Changes to an antibody Fv against a winged helix DNA-binding domain-containing protein

The starting design was an antibody Fv that could not be placed with confidence on its target, a winged helix DNA-binding domain-containing protein. All structures and binding effects here were computed, not measured.

Target: MSLFAHASLEEVIHGRARLAILAFLSTVGKADFVTLRGEVRISDGNLSQHLKKLEDAGYIRLDKTMASGKPRTIANLTVEGRDAFYAYLDHLQSLLNAIPERGAEV

Starting design: VH: QLQLQESGPGLVKPSETLTLTCTVSGGSINNLAYEWVWIRQPPGKGLEWIGHIHLLLPPVYNPSLKSRVTVSVDTSKNQFSLKLNSVAATDTALYYCARLAAYPSRYEIDIWGQGTLVTVSS VL: QSALTQPASVSGSPGQSITISCTGTSSDFEDYEYFSWYQQHPGKAPELMIYKDSTRPSGVSDRFSGSKSGNTASLTISGLQAEDEADYYCSSLGGGNQYVFGGGTKLTVL

Structure prediction before any mutation:
């Protein structure tokens, strides 16, 4: 495999924010918006956009509810999202393993 | 063929810390397609999940044990470890290390260690 | 009180077929697809018999089959033999990203 086949990495997951969101959710399964913002350290506007991209890809499910009369959004990691995240990690390891060792070039 | 072997004390006093190590042989622990798992079985009872770890992620623990348990990996020694603080008689069990296929999502443990009995006794 | 409920025991005669059930009781099971089954003989480590609901690992007899319907997974052992006498555990990923085992079923071969 070419060292430059990095385009095979999942585009929706290959980003600082969405990768962090999926990493956290792979640990806890689900989290509300406030918890995600605190753990991933992301602004409200940017977090909503990233969650929408993950939802559109089928990697999370957003449940909107009312708690104490206030809106609450809960992001749930889907089975497809968990699979895609672990596949991303495995593909990244394969890319890193394909890098020539020091001194392999002319 | 990849094999797992538990090692550690067979006897621990109440309130002390239990430390177990699992040595991986015949393969590498540095494989992101798998997770590394601790499971226990009290004498005459069923299997209980303690926790698991993927090399790039924080460990996940059984909530009933979370305040007392730590799972860690040492890739340079091809080992992963269990630390259980403040043990009591109810922690007496046969302890297994195991390998879990994490990708694709299969939720199966395909390799088990032989198990090591830990008795908590004063 | 496991989130996966199995009968405490089942029995059958040599040559018969038996089925062991495993039923999820948590609403969180809506997000989880796969069940696994493990066989444990006395004094031995558990051994994987079925994964992904119905797949046998290499080396497992085709007398063992698995299936799933709704929240219930089933392990069927056909042509029952004395060596099938063991404890059987189901497992799956429960809510909160926790792996869970059923309480176990003792199979007795009469």
């Amino acid at each position: 495999m070419s060292l430059f086949a990095h385009a095979s990495l999942e585009e929706v997951i290959h980003g600082r924010a969405r990768l962090a969101i999926l990493a956290f959710l792979s640990t806890v399964g689900k989290a509300d918006f406030v918890t995600l913002r605190g753990e991933v350290r992301i602004s409200d506007g940017n977090l909503s956009q990233h969650l929408k991209k993950l939802e559109d890809a089928g990697y999370i499910r957003l449940d909107k509810t009312m708690a104490s009369g206030k809106p609450r959004t809960i992001a749930n990691l889907t089975v497809e999202g968990r699979d895609a995240f672990y596949a991303y990690l495995d593909h990244l390891q394969s890319l890193l393993n394909a890098i020539p060792e020091r001194g392999a070039e002319v | 063929q990849l094999q797992l072997q538990e090692s550690g004390p067979g006897l621990v006093k109440p309130s002390e810390t239990l430390t177990l190590t699992c040595t991986v042989s015949g393969g590498s622990i540095n494989n992101l397609a798998y997770e590394w798992v601790w499971i226990r079985q009290p004498p005459g009872k069923g299997l209980e999940w303690i926790g698991h770890i993927h090399l790039l992620l924080p460990p996940v623990y059984n909530p009933s044990l979370k305040s007392r348990v730590t799972v860690s990996v040492d890739t340079s020694k091809n080992q992963f470890s269990l630390k259980l603080n403040s043990v009591a008689a109810t922690d007496t069990a046969l302890y297994y290390c195991a390998r879990l296929a994490a990708y694709p999502s299969r939720y199966e443990i395909d390799i088990w260690g032989q198990g090591t009995l830990v008795t908590v006794s004063s | 009180q496991s989130a996966l409920t199995q009968p405490a025991s089942v029995s059958g005669s040599p040559g018969q077929s038996i089925t062991i059930s495993c039923t999820g009781t948590s609403s969180d099971f809506e997000d989880y697809e796969y069940f696994s089954w493990y066989q444990q003989h006395p004094g031995k480590a558990p051994e994987l018999m079925i994964y992904k609901d119905s797949t046998r690992p290499s080396g497992v007899s085709d007398r063992f089959s698995g299936s799933k319907s709704g929240n219930t997974a089933s392990l069927t052992i056909s042509g029952l033999q004395a060596e099938d006498e063991a404890d059987y555990y189901c497992s799956s990923l429960g809510g909160g990203n926790q792996y869970v085992f059923g309480g176990g079923t003792k199979l007795t071969v009469l």

Numbering runs sequentially along each chain, not by an antibody scheme. Each candidate was made from, and compared with, the best design so far, called the parent sequence.

The first candidate carried light-chain Leu93Ile in CDR-L3, whose contacts were unknown. The prediction classed it as affinity-reducing. Moving the side chain's branch closer to the backbone still gave no reliable pose, so no contact explained the result. The starting design remained the parent sequence.

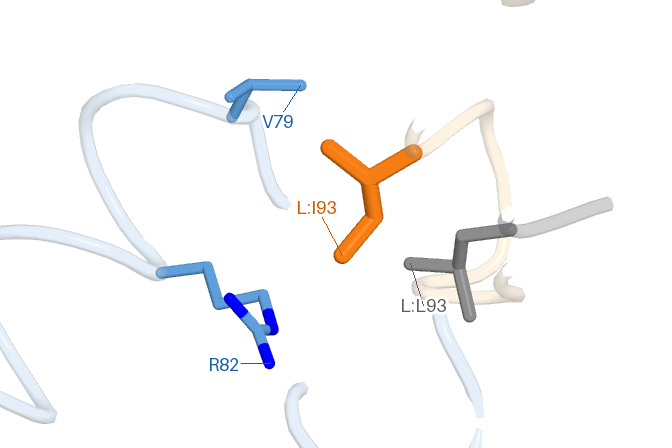
Light-chain Leu93Ile, with the old side chain in gray, the new one in orange and target Val79 and Arg82 in blue. Throughout, dashed lines are the polar contacts of just the one model drawn; some don't hold up in repeat predictions, and the text doesn't count them.

Heavy-chain Glu35Asn/Tyr103Lys removed an acid from CDR-H1 and put a base in CDR-H3, again at positions without assignable contacts. In this variant, the predicted interaction was strengthened. A confident pose emerged, with Asn35 grazing target Tyr86 and Lys103 just reaching Asp83 and Tyr86 on the same target helix. The more positive charge may have suited this helix, which carries Asp83 and Asp90, but neither change was tested alone. Both were carried forward.

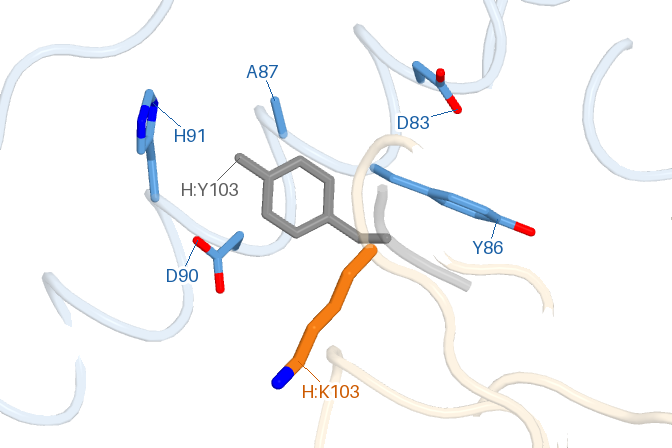
Heavy-chain Tyr103Lys with target Asp83, Tyr86, Ala87, Asp90 and His91.

Next came heavy-chain Pro104Leu with light-chain Asn97Gly. Pro104 in CDR-H3 rested against target Tyr86 and Ala87, while Asn97 in CDR-L3 hydrogen-bonded to target Arg82 and the backbone of target Ser26. The pair left the modelled hold far looser and was dropped. No dependable pose remained. Losing both proline's rigidity and the amide's hydrogen bonds may have unsettled the loops.

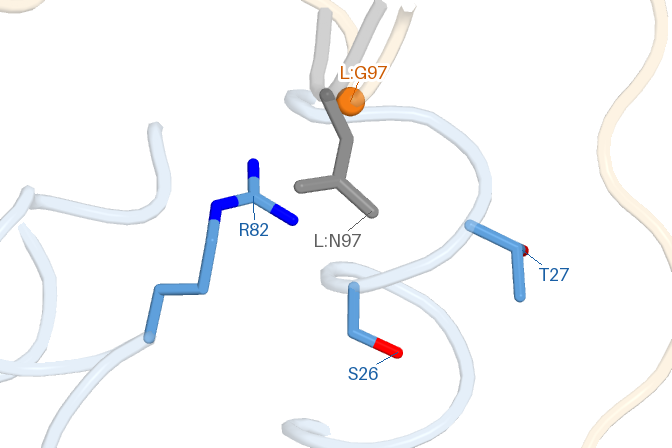
Light-chain Asn97Gly with target Ser26, Thr27 and Arg82.

Heavy-chain Ala102Val/Tyr107Glu altered CDR-H3, where Ala102 lay against target Tyr86, and Tyr107 packed against target Arg82 and Tyr86 while hydrogen-bonding to Asp83. The candidate was computed to be strongly affinity-reducing and was discarded. Its placement was uncertain. Glutamate removed an aromatic surface and would have brought negative charge near target Asp83, a plausible cost, although valine's share was unknown.

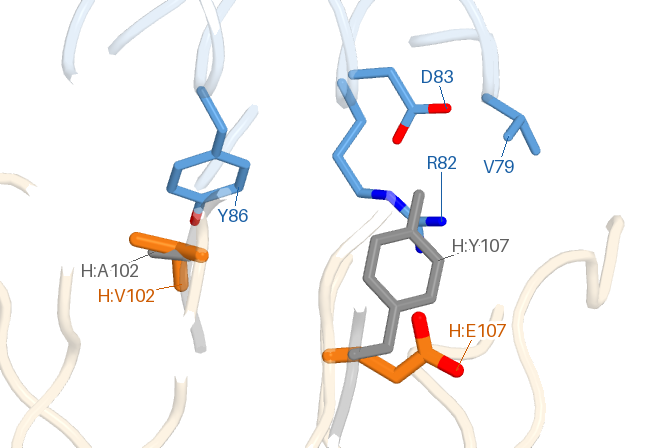
Heavy-chain Ala102Val/Tyr107Glu with target Val79, Arg82, Asp83 and Tyr86.

Light-chain Tyr34His/Leu93Tyr replaced a CDR-L1 tyrosine that brushed target Val79 and Asp83, and the leucine that lay against target Arg82. In this variant, the predicted interaction was weakened, and the parent sequence stood. The model gave no trustworthy pose. As isoleucine had also fared worse at 93, that position may have preferred leucine's shape, but histidine could equally have contributed.

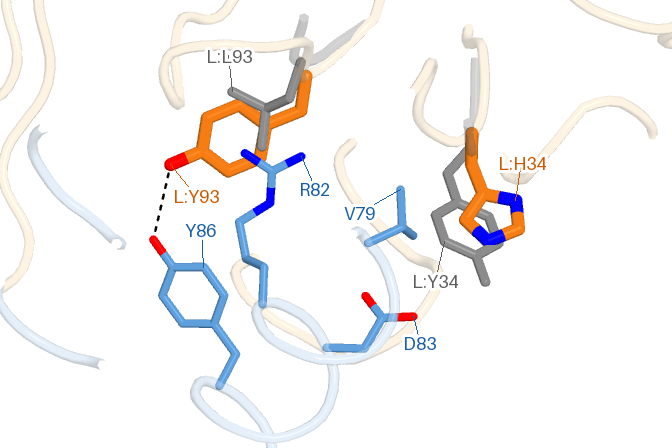
Light-chain Tyr34His/Leu93Tyr with target Val79, Arg82, Asp83 and Tyr86.

Heavy-chain Tyr107Arg with light-chain Asn97Ser changed the ring contacting target Arg82, Asp83 and Tyr86, and the amide linking target Ser26 and Arg82. This left the predicted hold looser and was not kept. Ser97 retained only the bond to the Ser26 backbone, and Arg107 sat near the like charge of target Arg82. The pose shifted: heavy-chain Leu32 met target Leu96, heavy-chain Lys103 formed a salt bridge with target Asp90, and heavy-chain Pro104 exchanged target Ala87 for Arg82. Heavy-chain Ser105 lost its backbone bond to target Asp83, and light-chain Leu93 its packing against Arg82. Repulsion and the lost contacts probably outweighed the gains.

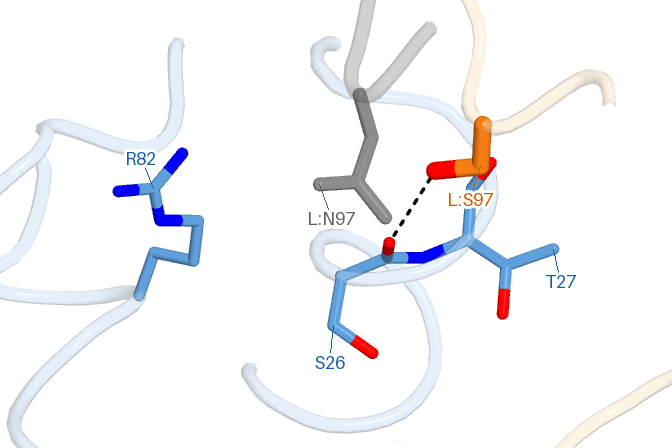
Light-chain Asn97Ser with target Ser26, Thr27 and Arg82.

Heavy-chain Asn35Asp turned the amide that grazed target Tyr86 into an acid of similar shape. Its predicted classification was affinity-reducing, so asparagine stayed. The pose became uncertain, as it had been with the original glutamate, suggesting that negative charge was unwelcome here.

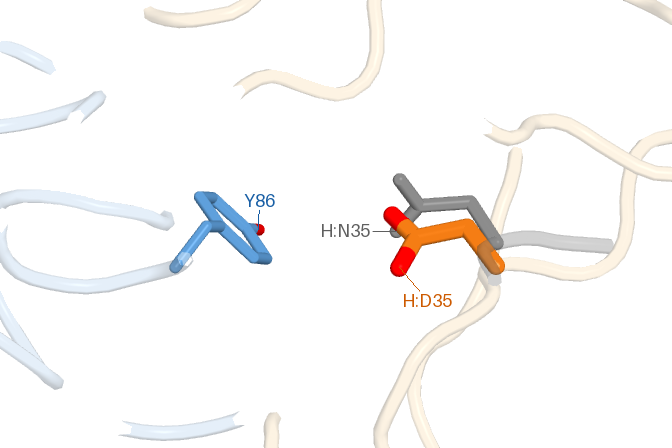
Heavy-chain Asn35Asp with target Tyr86.

Heavy-chain Leu57Ile was paired with light-chain Tyr34Leu. Leu57 in CDR-H2 sat against target Ala23 and Phe85, and Tyr34 lightly contacted target Val79 and Asp83. In this variant, the modelled interaction was weakened, and neither change was retained. Ile57 kept Phe85 but lost Ala23, and Leu34 made no consistent contact. Heavy-chain Ser105 gained a hydrogen bond to target Asp83, apparently too little to offset the poorer fit.

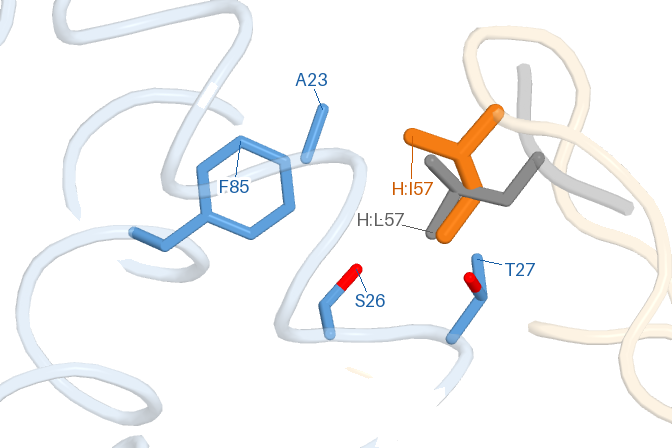
Heavy-chain Leu57Ile with target Ala23, Ser26, Thr27 and Phe85.

Heavy-chain His54Met/Pro104Met replaced a CDR-H2 histidine at the edge of target Leu89 and the proline against target Tyr86 and Ala87. The changes left the computed hold far looser and were set aside. The Fv could no longer be placed reliably. Flexible methionine may have failed to maintain the loop shape set by proline, though the two changes could not be separated.

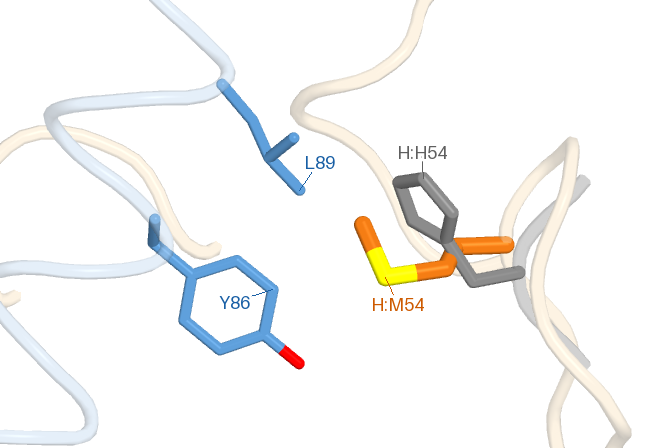
Heavy-chain His54Met with target Tyr86 and Leu89.

Heavy-chain Lys103Arg kept the positive charge of a residue in marginal contact with target Asp83 and Tyr86. It was predicted to be affinity-reducing, and lysine stayed. With no clear pose, contacts could not explain the cost of so conservative a change.

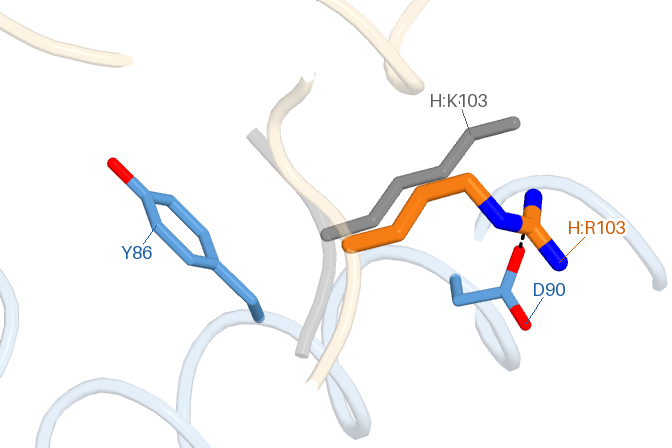
Heavy-chain Lys103Arg with target Tyr86 and Asp90.

Light-chain Asn97Leu put a similarly sized hydrocarbon in place of the amide bonded to target Ser26 and Arg82. In this variant, the predicted interaction was weakened, so the parent sequence was unchanged. The pose was unresolved. Leucine's side chain cannot form hydrogen bonds, and this single change suggested that polarity mattered here.

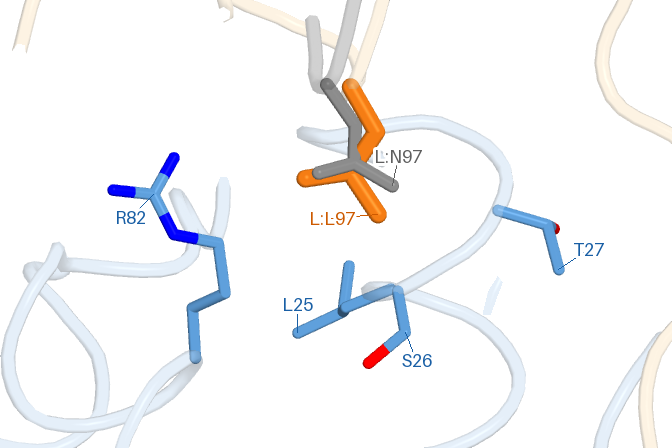
Light-chain Asn97Leu with target Leu25, Ser26, Thr27 and Arg82.

Heavy-chain Ser105Ile came with light-chain Gly96Arg. Ser105 bonded through its backbone to target Asp83, and Gly96 in CDR-L3 skimmed target Val28 and Gly29. Together the changes left the expected hold far looser, and both were dropped. No convincing pose was found. Either bulky replacement could have crowded a place where its loop ran close to the target.

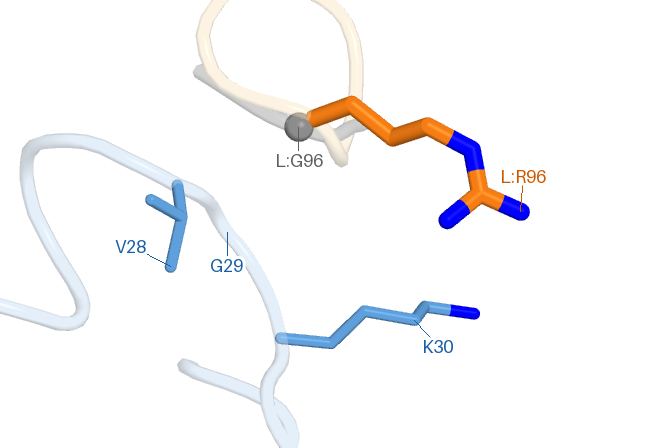
Light-chain Gly96Arg with target Val28, Gly29 and Lys30.

Heavy-chain Pro104Trp/Tyr107Asn changed CDR-H3 residues that shared target Tyr86 and between them also contacted Arg82, Asp83 and Ala87. The prediction classed it as strongly affinity-reducing, and it was discarded. Its pose was uncertain. Every candidate replacing either residue had fared worse, consistent with a need for proline's shape and tyrosine's ring, though neither was changed alone.

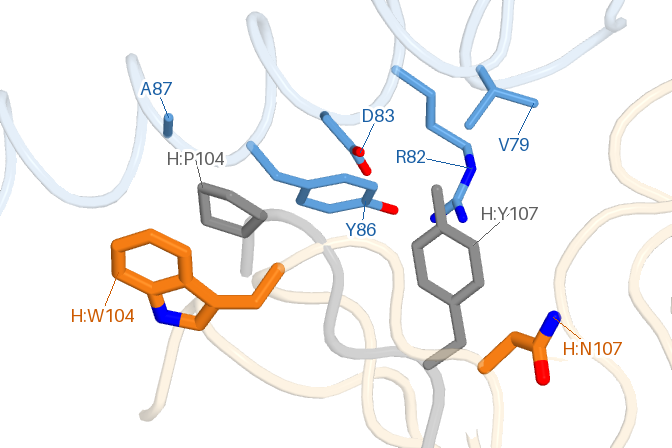
Heavy-chain Pro104Trp/Tyr107Asn with target Val79, Arg82, Asp83, Tyr86 and Ala87.

Heavy-chain Leu56Ile/Lys103Arg altered a CDR-H2 leucine that brushed target Leu89 and the lysine near target Asp83 and Tyr86. In this variant, the predicted interaction was roughly preserved, and the parent sequence stood. Ile56 kept the light contact, while Arg103 formed a salt bridge with target Asp90 without net benefit, perhaps because pairing charges costs them hydration. The contacts did not explain why arginine fared better here than alone.

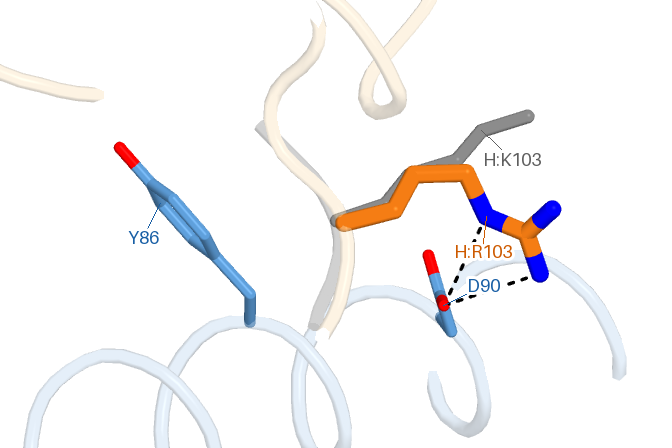
Heavy-chain Lys103Arg shown with Tyr86 and Asp90 of the target.

Heavy-chain Ala33Leu/Ala102Leu enlarged a CDR-H1 alanine with no consistent contact and the CDR-H3 alanine against target Tyr86. This left the predicted hold tighter, and the candidate became the parent sequence. In a shifted pose, Leu33 packed against target Asp90 and Gln93, while Leu102 stayed on Tyr86. The longer side chains probably covered more of the helix, though neither could be credited alone. Position 102 could evidently take more bulk, so size alone seemed unlikely to explain the earlier valine-containing candidate.

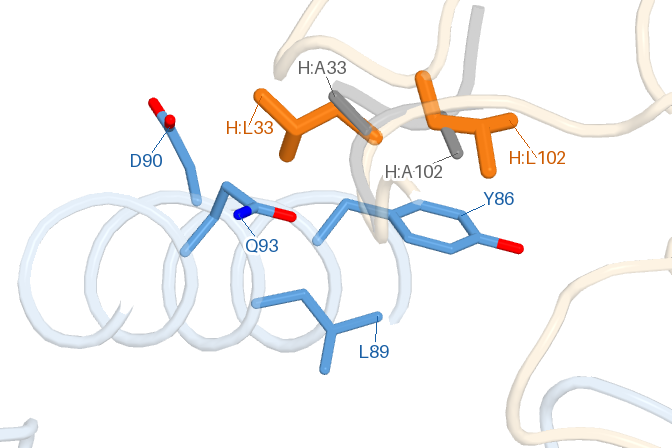
Heavy-chain Ala33Leu/Ala102Leu with target Tyr86, Leu89, Asp90 and Gln93.

Light-chain Gly95Leu added a side chain where CDR-L3 only grazed target Gly29 and Arg82. It was computed to be affinity-enhancing and was kept. Leu95 packed against target Thr78, Val79 and Arg82, where a loop enters the helix, probably burying surface that glycine had left uncovered.

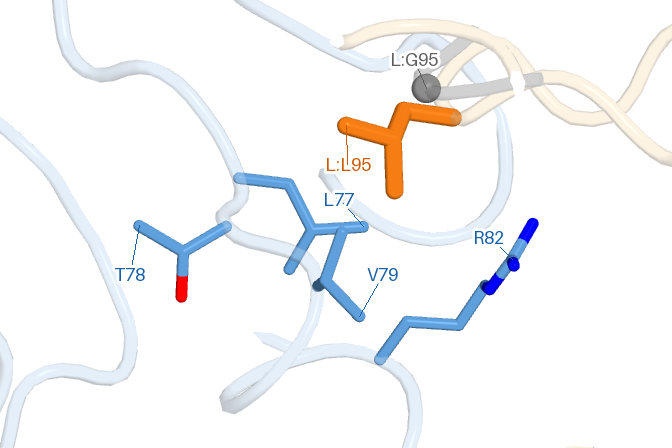
Light-chain Gly95Leu with target Leu77, Thr78, Val79 and Arg82.

The best design overall combined heavy-chain Ala33Leu/Glu35Asn/Ala102Leu/Tyr103Lys with light-chain Gly95Leu. It was predicted to bind far better than the starting design, with a confidently modelled interface.

Final design: VH: QLQLQESGPGLVKPSETLTLTCTVSGGSINNLLYNWVWIRQPPGKGLEWIGHIHLLLPPVYNPSLKSRVTVSVDTSKNQFSLKLNSVAATDTALYYCARLALKPSRYEIDIWGQGTLVTVSS VL: QSALTQPASVSGSPGQSITISCTGTSSDFEDYEYFSWYQQHPGKAPELMIYKDSTRPSGVSDRFSGSKSGNTASLTISGLQAEDEADYYCSSLGLGNQYVFGGGTKLTVL

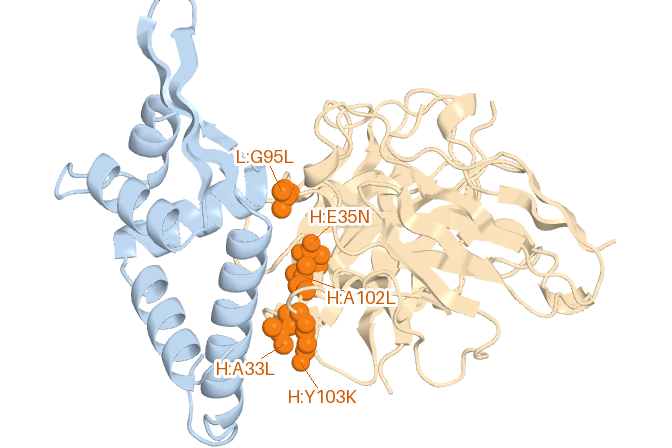
The whole final complex, with the target in pale blue, the binder in pale orange and side chains that differ from the start as orange spheres.

The predictions favored a binder covering the target's helical face from Val79 to Gln93. At its center, heavy-chain Leu102, Pro104 and Tyr107 gathered nonpolar and aromatic surface around target Tyr86. Target Asp83 took hydrogen bonds from heavy-chain Tyr107, the heavy-chain Ser105 backbone and light-chain Tyr34. Leucines suited both ends: heavy-chain Leu32 and Leu33 around target Gln93, and light-chain Leu95 by target Val79 and Arg82, where the backbones of light-chain Leu93 and Gly94 also bonded to Arg82. Beyond this helix, heavy-chain Leu57 met target Ala23, polar light-chain Asn97 bonded to the target Ser26 backbone, and light-chain Glu30 formed a salt bridge with target Arg61.

The predictions disfavored an acid at heavy-chain 35 and leucine at light-chain 97, and gave arginine no advantage over lysine at heavy-chain 103. Less certainly, since these changes came in pairs, they argued against replacing heavy-chain Pro104 or Tyr107 or light-chain Tyr34, and against bulk at heavy-chain 105 or light-chain 96. They favored keeping that core and extending packing from small residues with room beside the helix.